Q: The target is a bacterial phosphoesterase: MTRLFITADIHGSLNTWMTIKGLMKPADCLVIAGDLFDTRYGNYSHTDFQPEFIKEDIQKLSQKVYYVYGNCDVPSFFPGYGSTLGFTTLGKNIFLHHGHGTPPIPENTDVIISGHTHCCCLEKKGAQVFMNPGSLTNPRNNVYTYGIIDKFKAEIWDLKTGRSLGAMDL

The starting nanobody, numbered sequentially along its chain, is: QVQLVESGGGLVQPGRSLRLSCAASGYTGSIVYAAWYRQAPGKQRELVASIIRNGDTYYADSVKGRFTISRDNGKNTVYLQMNSLKPEDTAVYYCNVNPNLYWGQGTQVTVSS

Co-folded model of the target and the binder:
């Protein structure tokens, strides 16, 4: 069954990147709501900061990748993307952005995915679902999370407990 | 309540081998990422090797070809086979699972020159 694996704010962490690959299933699509690399502010003296390795490895993935730049990413480091992305999958119109700006949300959007705050959020506002997956690298609320979307629901999962923190029907 | 217990460290001569083990207990979720780090006196902790659930690995350049990380799929145990040990491999070795969440207490490896 096709799922969207939703993450954000990796900030060049090799161990977070490897963890995400370990959590993914073969049929998953990967959705990254910005700040994947953080080559603008990252500290190369930390052995876990490996943006070049991640850049090479993500291009070898067999899974479909949906990605937008965050405020800490330098576009010339990994060119070919934008600050927003609209796409349709699972019968839903999805709008992806990082969240450091306020881009106009396209008409008929069912799911809005963002990051930036490093705090997970899952809300329903009218017919629209808003998801922030939080961060698996440095969550500001100390809860290490990722998002999962399938044809029935959107969920936030807690890495520490291996359990869902909440779900919204789609 | 999650505890990681490292074992297998010790004092060895250069060129010899050691096998480190890390046993995880109290964890109800899947171990999807595991790693070995090391820290020599006066140095930063550095990533040595990592492995994920599908078997993909990473090795630091200083240990490639000499060290092998593995895991037991039926147990929550991670291993580091360290061959051709050198004095510069002397460090406290730490197990890490599911990054930023769980660390062991460390096991000393000393390679006498």
């Amino acid at each position: 069954m096709t799922r969207l694996f939703i993450t954000a704010d990796i900030h060049g962490s090799l161990n977070t990147w490897m963890t995400i690959k370990g959590l993914m299933k073969p049929a998953d699509c990967l959705v990254i709501a910005g700040d994947l690399f953080d080559t603008r502010y990252g500290n190369y003296s930390h052995t876990d900061f490996q943006p070049e390795f991640i850049k090479e490895d993500i291009q070898k993935l067999s899974q479909k990748v949906y990605y937008v730049y965050g405020n800490c990413d330098v576009p010339s480091f990994f060119p070919g993307y934008g600050s927003t992305l609209g796409f349709t999958t699972l019968g839903k119109n999805i709008f992806l952005h990082h969240g450091h700006g306020t881009p106009p949300i396209p008409e008929n959007t069912d799911v809005i995915i963002s990051g930036h705050t490093h705090c997970c959020c899952l809300e329903k506002k009218g017919a629209q679902v808003f998801m922030n997956p939080g961060s698996l690298t440095n969550p500001r609320n100390n809860v290490y999370t990722y998002g999962i979307i399938d044809k029935f629901k959107a969920e936030i999962w807690d890495l520490k407990t291996g359990r869902s923190l909440g779900a919204m029907d789609l | 309540q999650v505890q990681l217990v490292e074992s297998g460290g010790g004092l060895v001569q250069p060129g010899r081998s050691l096998r480190l083990s890390c046993a995880a207990s109290g964890y109800t979720g899947s171990i999807v990422y595991a790693a070995w780090y090391r820290q020599a006196p006066g140095k930063q902790r550095e990533l040595v090797a990592s492995i994920i659930r599908n078997g993909d690995t990473y090795y630091a350049d200083s240990v490639k070809g000499r060290f092998t990380i593995s895991r037991d799929n039926g147990k929550n145990t991670v291993y580091l086979q360290m061959n051709s040990l050198k004095p510069e491999d002397t460090a406290v070795y730490y197990c890490n699972v599911n990054p930023n969440l769980y660390w062991g207490q460390g096991t000393q490896v000393t390679v006498s020159s």

A: All structures and outcomes here come from prediction rather than measurement, and real binding may differ.

Q: What does Y27F/S50E/Y102V do? The binder's Tyr27 (CDR1) and Tyr102 (CDR3) hydrogen-bond to the target backbone at Leu159 and Lys160, while Ser50 (CDR2) grazes target Met18.

A: Predicted binding is greatly reduced, with no reliable pose. Lost hydroxyls or a charge beside greasy Met18 could be responsible. The starting design remains the baseline.

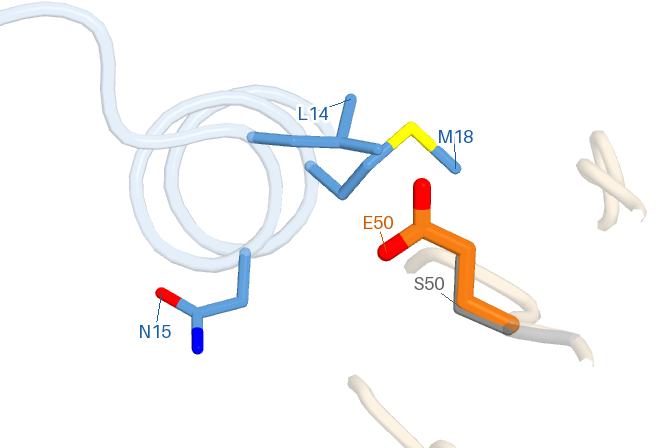
S50E laid onto the baseline pose near target Leu14, Asn15 and Met18, with the old side chain gray, the new one orange and target residues blue. Here and below, any dashes link polar atoms that lie close in one sampled model; the text follows the consensus of the predictions, so the two can differ.

Q: And Y27L/V32N/N100L? Besides Tyr27, this replaces CDR1's Val32, which rests on target Gly22 and Leu23, and CDR3's Asn100, which touches target Tyr144 and bonds to the Thr137 backbone.

A: It is computed to be highly unfavorable, and no dependable pose emerges. Polar asparagine may suit Val32's nonpolar patch poorly, though the mutations cannot be separated.

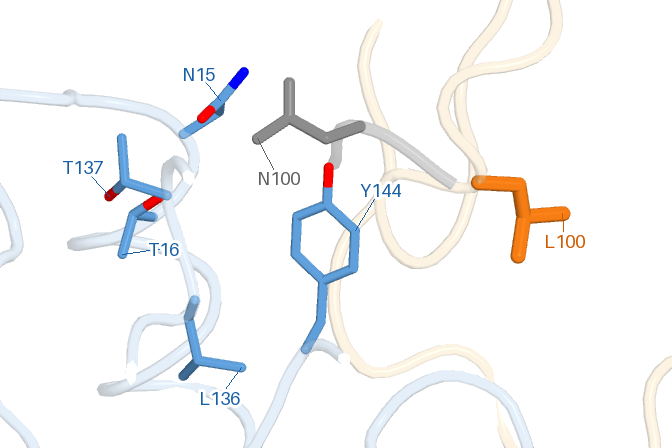
N100L overlaid on the baseline pose near target Asn15, Thr137 and Tyr144.

Q: What about Y33R/P99S/L101Y? Tyr33 in CDR1 lies against target Asn15, Met18 and Thr19. In CDR3, Pro99 meets target Asn15 and Thr19, and Leu101 meets target Tyr144, Leu159 and Lys160.

A: Predicted binding is essentially unchanged, so the baseline stays. Arg33 keeps the packing and adds a hydrogen bond to target Asn15, Ser99 only brushes Leu159, and Tyr101 retains Tyr144 and Lys160. Gains and losses may cancel.

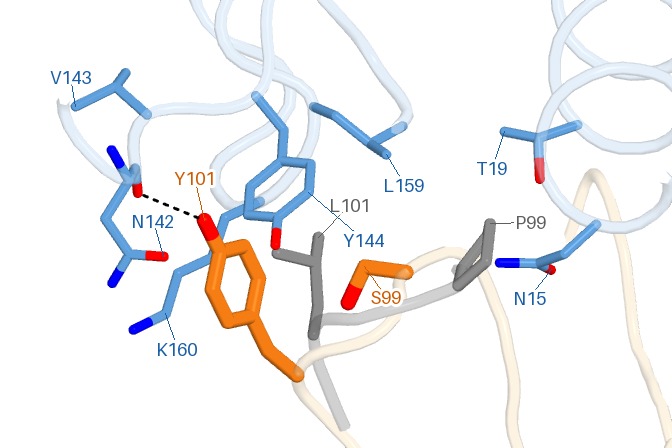
L101Y and P99S with target Asn15, Thr19, Tyr144, Leu159 and Lys160.

Q: How does R53S/Y58L fare in CDR2? Arg53 hydrogen-bonds to the backbone of target Gly22, and Tyr58 sits against target Leu14 and Phe53.

A: The modelled interface improves, and this becomes the baseline. Both new residues keep those contacts, while the binder's framework loses contacts with target Leu14 and Thr47. The contacts don't explain the gain, but smaller side chains appear sufficient here.

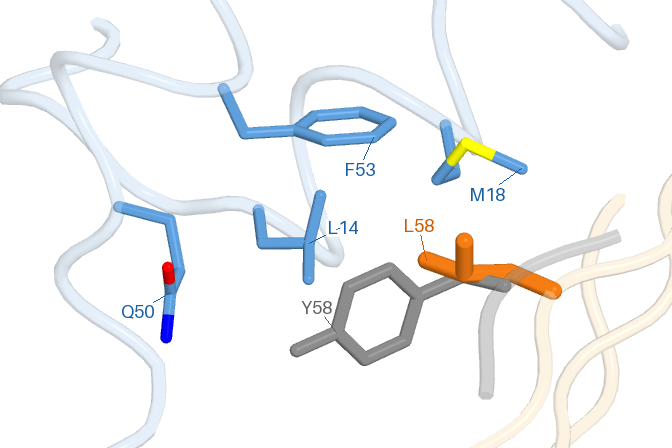
Y58L beside target Leu14, Met18 and Phe53.

Q: What happens with N98L/P99V in CDR3? Asn98 touches target Leu159, and Pro99 touches target Asn15 and Thr19.

A: Predicted binding is reduced, and the pair is dropped. Leu98 keeps its contact, while Val99 also reaches target Thr16, Tyr144 and Leu159 and forms a backbone hydrogen bond to Thr19. However, the binder's Asn100 and Tyr102 lose packing, perhaps because the loop shifts.

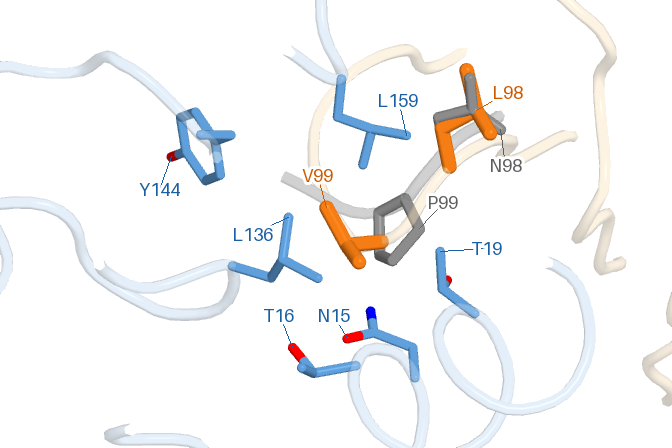
P99V and N98L among target Asn15, Thr19, Tyr144 and Leu159.

Q: And Y27R/N98H/N100T? Those binder positions currently bond to the target's Leu159 backbone, touch Leu159 and touch Tyr144, respectively.

A: The modelled interface deteriorates sharply. His98 stays on target Leu159, but Arg27 has no stable partner and Thr100 only skims Asn15. The binder's Tyr102 also loses its bond to target Lys160, suggesting a looser hold on that loop.

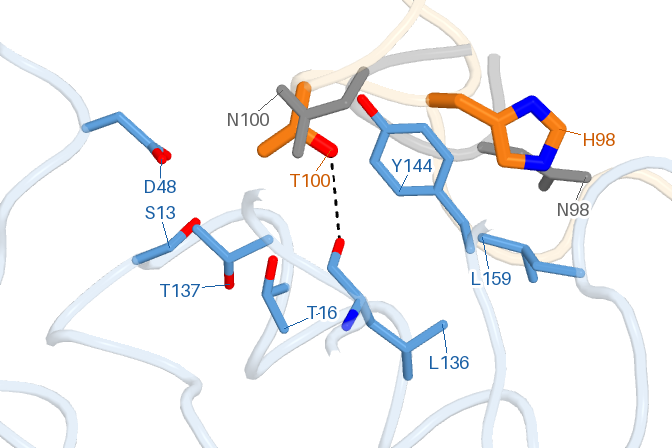
N98H and N100T near target Thr137, Tyr144 and Leu159.

Q: What of T28P/Y33F in CDR1? Thr28 brushes target Thr161, and Tyr33 covers target Asn15, Met18 and Thr19.

A: This is computed to be unfavorable, although Pro28 sits more firmly on Thr161 and Phe33 keeps the same partners. Proline may constrain the loop, or position 33 may prefer a polar group near target Asn15 and Thr19.

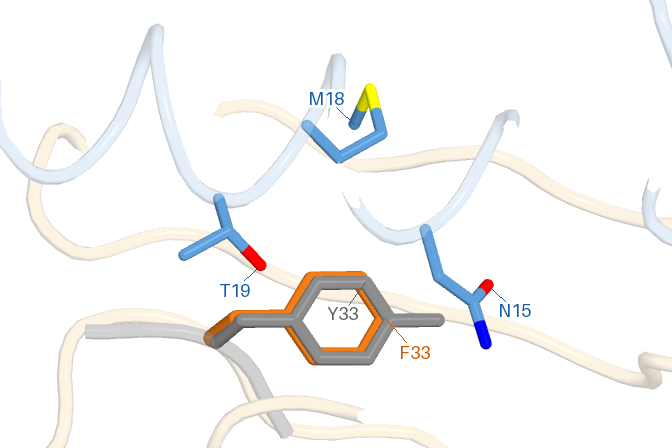
Y33F against target Asn15, Met18 and Thr19.

Q: How about T28F/S30R/P99V? Thr28 has that light touch on target Thr161, CDR1's Ser30 has no stable contact, and Pro99 meets target Asn15 and Thr19.

A: Predicted binding is improved, and all three enter the baseline. Phe28 and Arg30 only graze target Thr161 and Gly22. Val99 nestles among target Thr16, Thr19, Leu136, Tyr144 and Leu159, bonding to Thr19 through its backbone, which has an amide hydrogen that proline lacks. That plausibly helps, but P99V lost ground alongside N98L, so its partners matter.

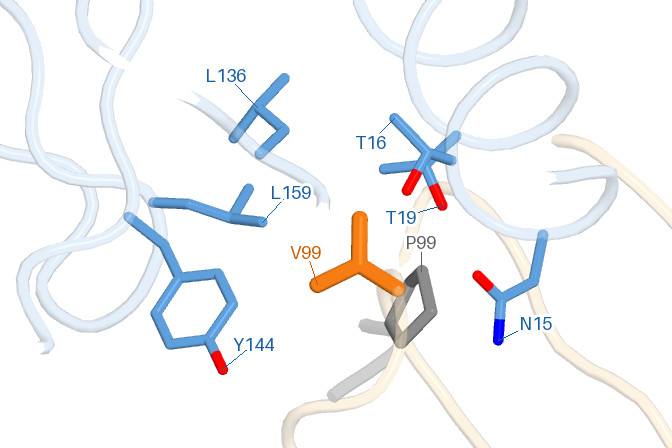
P99V surrounded by target Thr16, Thr19, Leu136, Tyr144 and Leu159.

Q: What does R30K/L58W/L101R do? Arg30 grazes target Gly22, Leu58 rests on target Phe53, and Leu101 lies against target Tyr144 and Lys160.

A: Predicted binding is strongly reduced. Lys30 has no lasting contact, Trp58 stays on target Phe53, and Arg101 trades its packing for a hydrogen bond to Asn142. Placing a positive charge near target Lys160 may be costly.

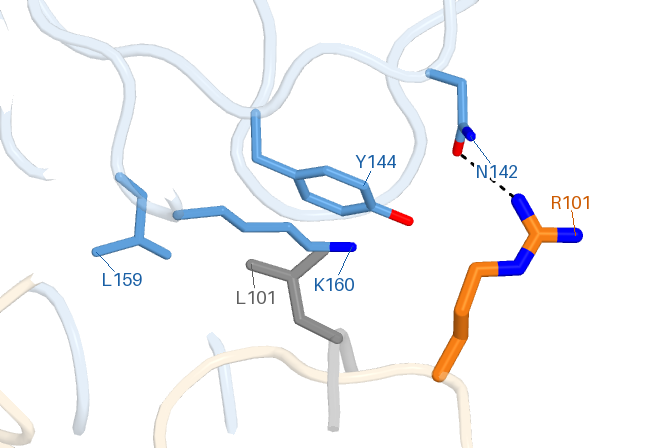
L101R near target Asn142, Tyr144 and Lys160.

Q: And N100L/L101E? Asn100 now only skims target Asn15, while Leu101 has target Tyr144 and Lys160.

A: The modelled interface deteriorates badly. Leu100 takes up target Tyr144, Leu159 and Lys160, leaving Glu101 without a stable partner, and Val99 loses its bond to target Thr19. CDR3 seems to rearrange to keep a leucine on that patch.

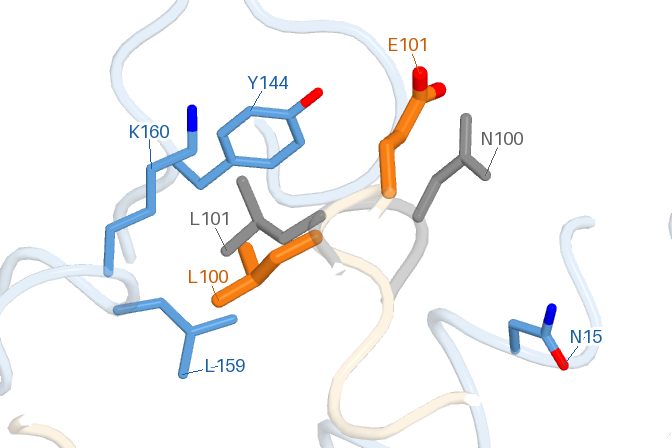
L101E and N100L with target Asn15, Tyr144, Leu159 and Lys160.

Q: What about N98L/L101E, which replaces the same Leu101 along with Asn98, a light contact on target Thr19 and Leu159?

A: It is computed to be very unfavorable. Glu101 hydrogen-bonds to target Tyr144 and forms a salt bridge with Lys160, and Leu98 takes over Val99's backbone bond to Thr19. Those polar links may not repay the cost of stripping water from a charged group.

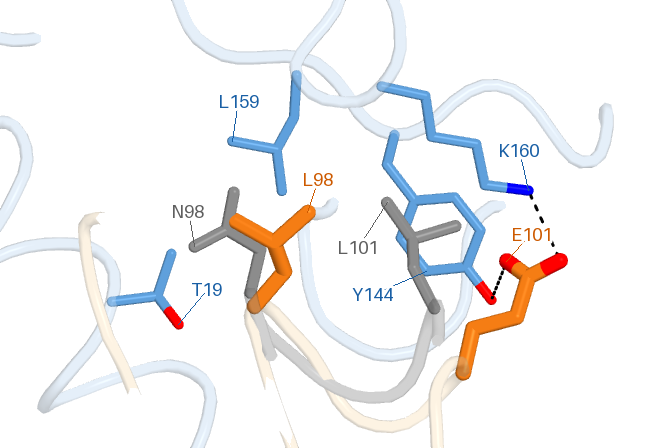
L101E and N98L with target Thr19, Tyr144 and Lys160.

Q: How does Y27D/N96P/L101R turn out? Tyr27 bonds to target Leu159 and leans on Lys160, CDR3's Asn96 brushes target Asn15, and Leu101 contacts target Tyr144 and Lys160.

A: Predicted binding is much reduced. Asp27 scarcely reaches target Lys160, Pro96 makes no stable contact, and Arg101 packs and bonds with Tyr144 but leaves Lys160. Charge at 101 is again suspect, and proline could distort the base of CDR3.

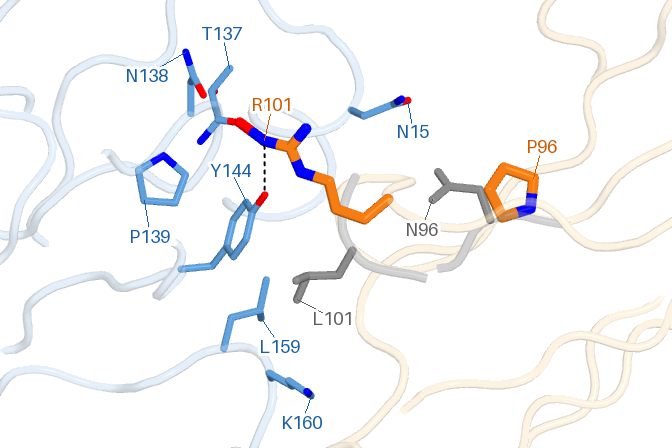
L101R and N96P near target Asn15, Tyr144 and Lys160.

Q: And Y27E/Y33S/I52K? Tyr27 holds target Leu159 and Lys160, Tyr33 covers target Asn15, Met18 and Thr19, and CDR2's Ile52 lies on target Met18, Lys21 and Gly22.

A: The modelled interface deteriorates severely, with no trustworthy pose. Serine is probably too short to cover the target helix, and Lys52 would bring like charge near target Lys21.

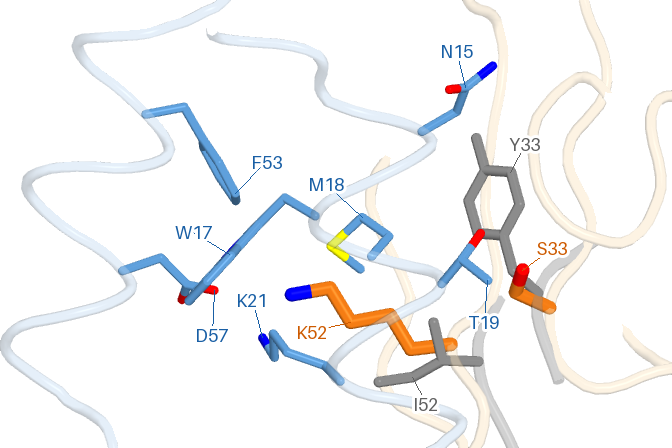
Y33S and I52K laid onto the baseline pose by target Asn15, Met18, Thr19 and Lys21.

Q: What comes of V32I/V99P/L101E? Val32 contacts target Gly22 and Leu23, Val99 is nestled by target Thr19 and bonded to it, and Leu101 contacts target Tyr144 and Lys160.

A: Predicted binding is reduced. Ile32 adds target Thr19, Pro99 keeps most of the packing but loses the backbone bond, and Glu101 retains only a hydrogen bond to Tyr144. The losses in CDR3 may outweigh isoleucine's extra reach.

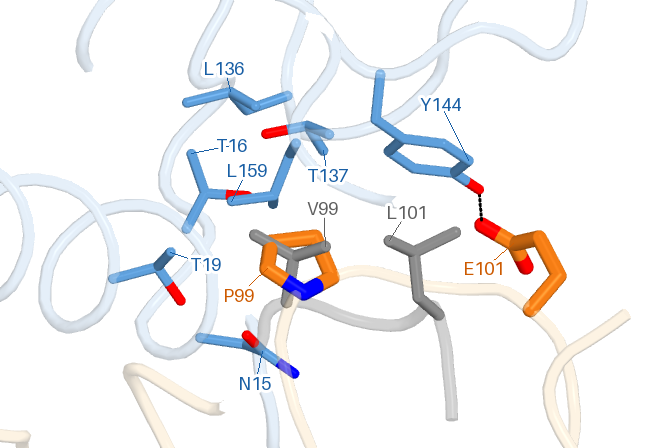
V99P and L101E among target Thr19, Leu136, Tyr144 and Leu159.

Q: What about Y27F/Y33H/N100L? Tyr27 holds target Leu159 and Lys160, Tyr33 covers target Asn15, Met18 and Thr19, and Asn100 skims target Asn15.

A: This is computed to be favorable and becomes the baseline. His33 keeps the packing and adds a hydrogen bond to target Thr19, and Leu100 settles on Asn15 and Asp48. Phe27 lets go, but the binder's Gly29 now pairs backbones with target Lys160. Tyr37 bonds to target Asn15, and Asn98 replaces Val99 in bonding to target Thr19. The new bonds may explain the gain. Y27F and N100L also appeared in poor variants, so neither guarantees one.

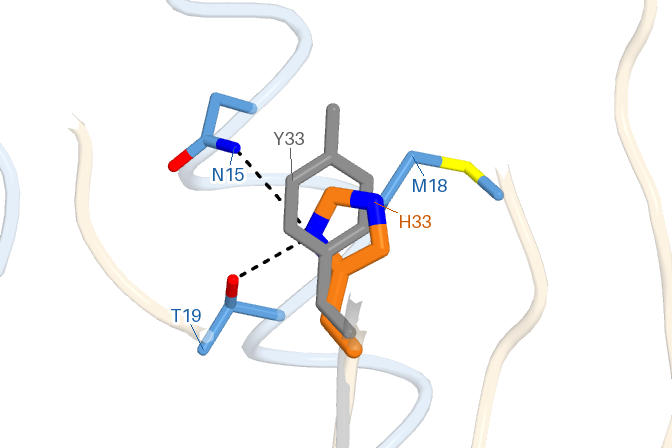
Y33H against target Asn15, Met18 and Thr19.

Q: And H33Y/S53I? His33 packs along the target helix and bonds to Thr19, while Ser53 bonds to the backbone of target Gly22.

A: Predicted binding is greatly reduced. Tyr33 and Ile53 still pack there, but both hydrogen bonds vanish, as does Gly29's link to target Lys160. These polar anchors probably matter, though their shares are unknown.

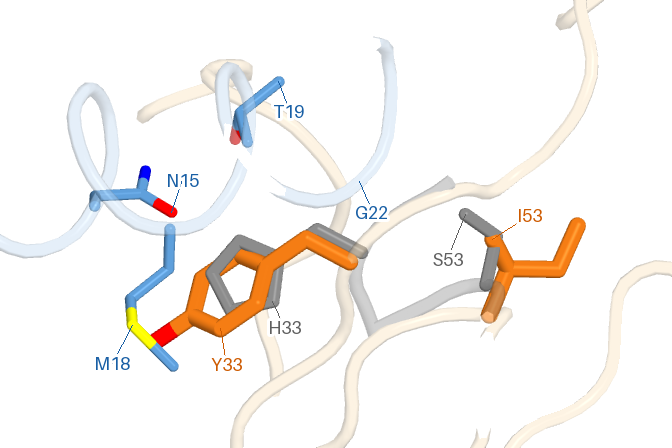
H33Y and S53I beside target Asn15, Met18, Thr19 and Gly22.

Q: What does I52L/Y102R do? Ile52 lies on target Met18, Lys21 and Gly22, and Tyr102 only brushes target Lys160.

A: The modelled interface deteriorates drastically, leaving no reliable pose. Leucine's different branching may fit the helix poorly, or Arg102 may repel target Lys160.

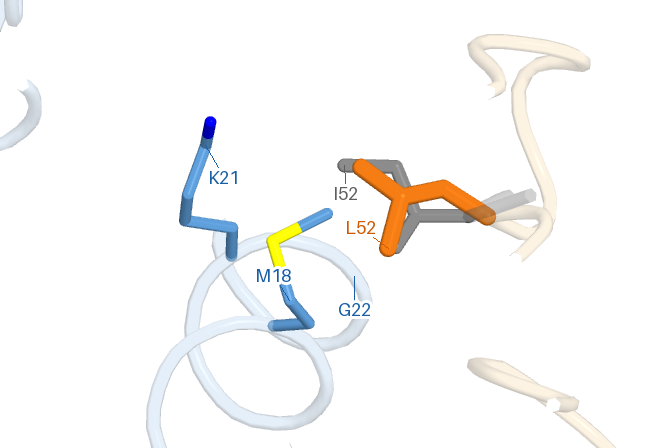
I52L near target Met18, Lys21 and Gly22.

Q: Which design is best overall?

A: The one carrying Y27F/T28F/S30R/Y33H/R53S/Y58L/P99V/N100L, whose interface is confidently modelled and whose predicted binding is far better than at the start: QVQLVESGGGLVQPGRSLRLSCAASGFFGRIVHAAWYRQAPGKQRELVASIISNGDTLYADSVKGRFTISRDNGKNTVYLQMNSLKPEDTAVYYCNVNVLLYWGQGTQVTVSS

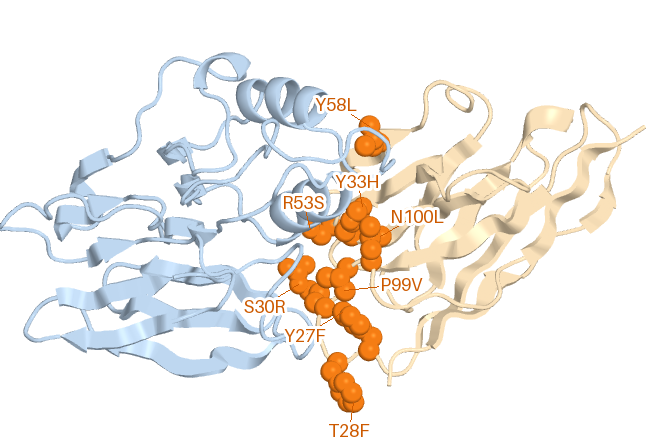
The final complex, with the target pale blue, the binder pale orange and side chains that differ from the start as orange spheres.

Q: What does this target want from a binder?

A: The predictions favor nonpolar cover for the target helix from Leu14 to Leu23, supplied by binder Val32, Ile52 and Leu58, the last also touching target Phe53. They favor hydrogen-bonding side chains alongside: His33 for target Thr19, Tyr37 for Asn15 and Ser53 for the Gly22 backbone. In CDR3, hydrophobic Val99 and Leu101 suit target Tyr144, and Leu100 lies on Asn15 and Asp48. Backbone bonds from binder Gly29 and Asn98 hold target Lys160 and Thr19.

The predictions argue against charge at binder positions 27 and 101, a tiny side chain at 33, losing the hydrogen bond at 53, and replacing Ile52, Asn98 or Tyr102. Because every variant combines mutations, these are trends rather than isolated effects.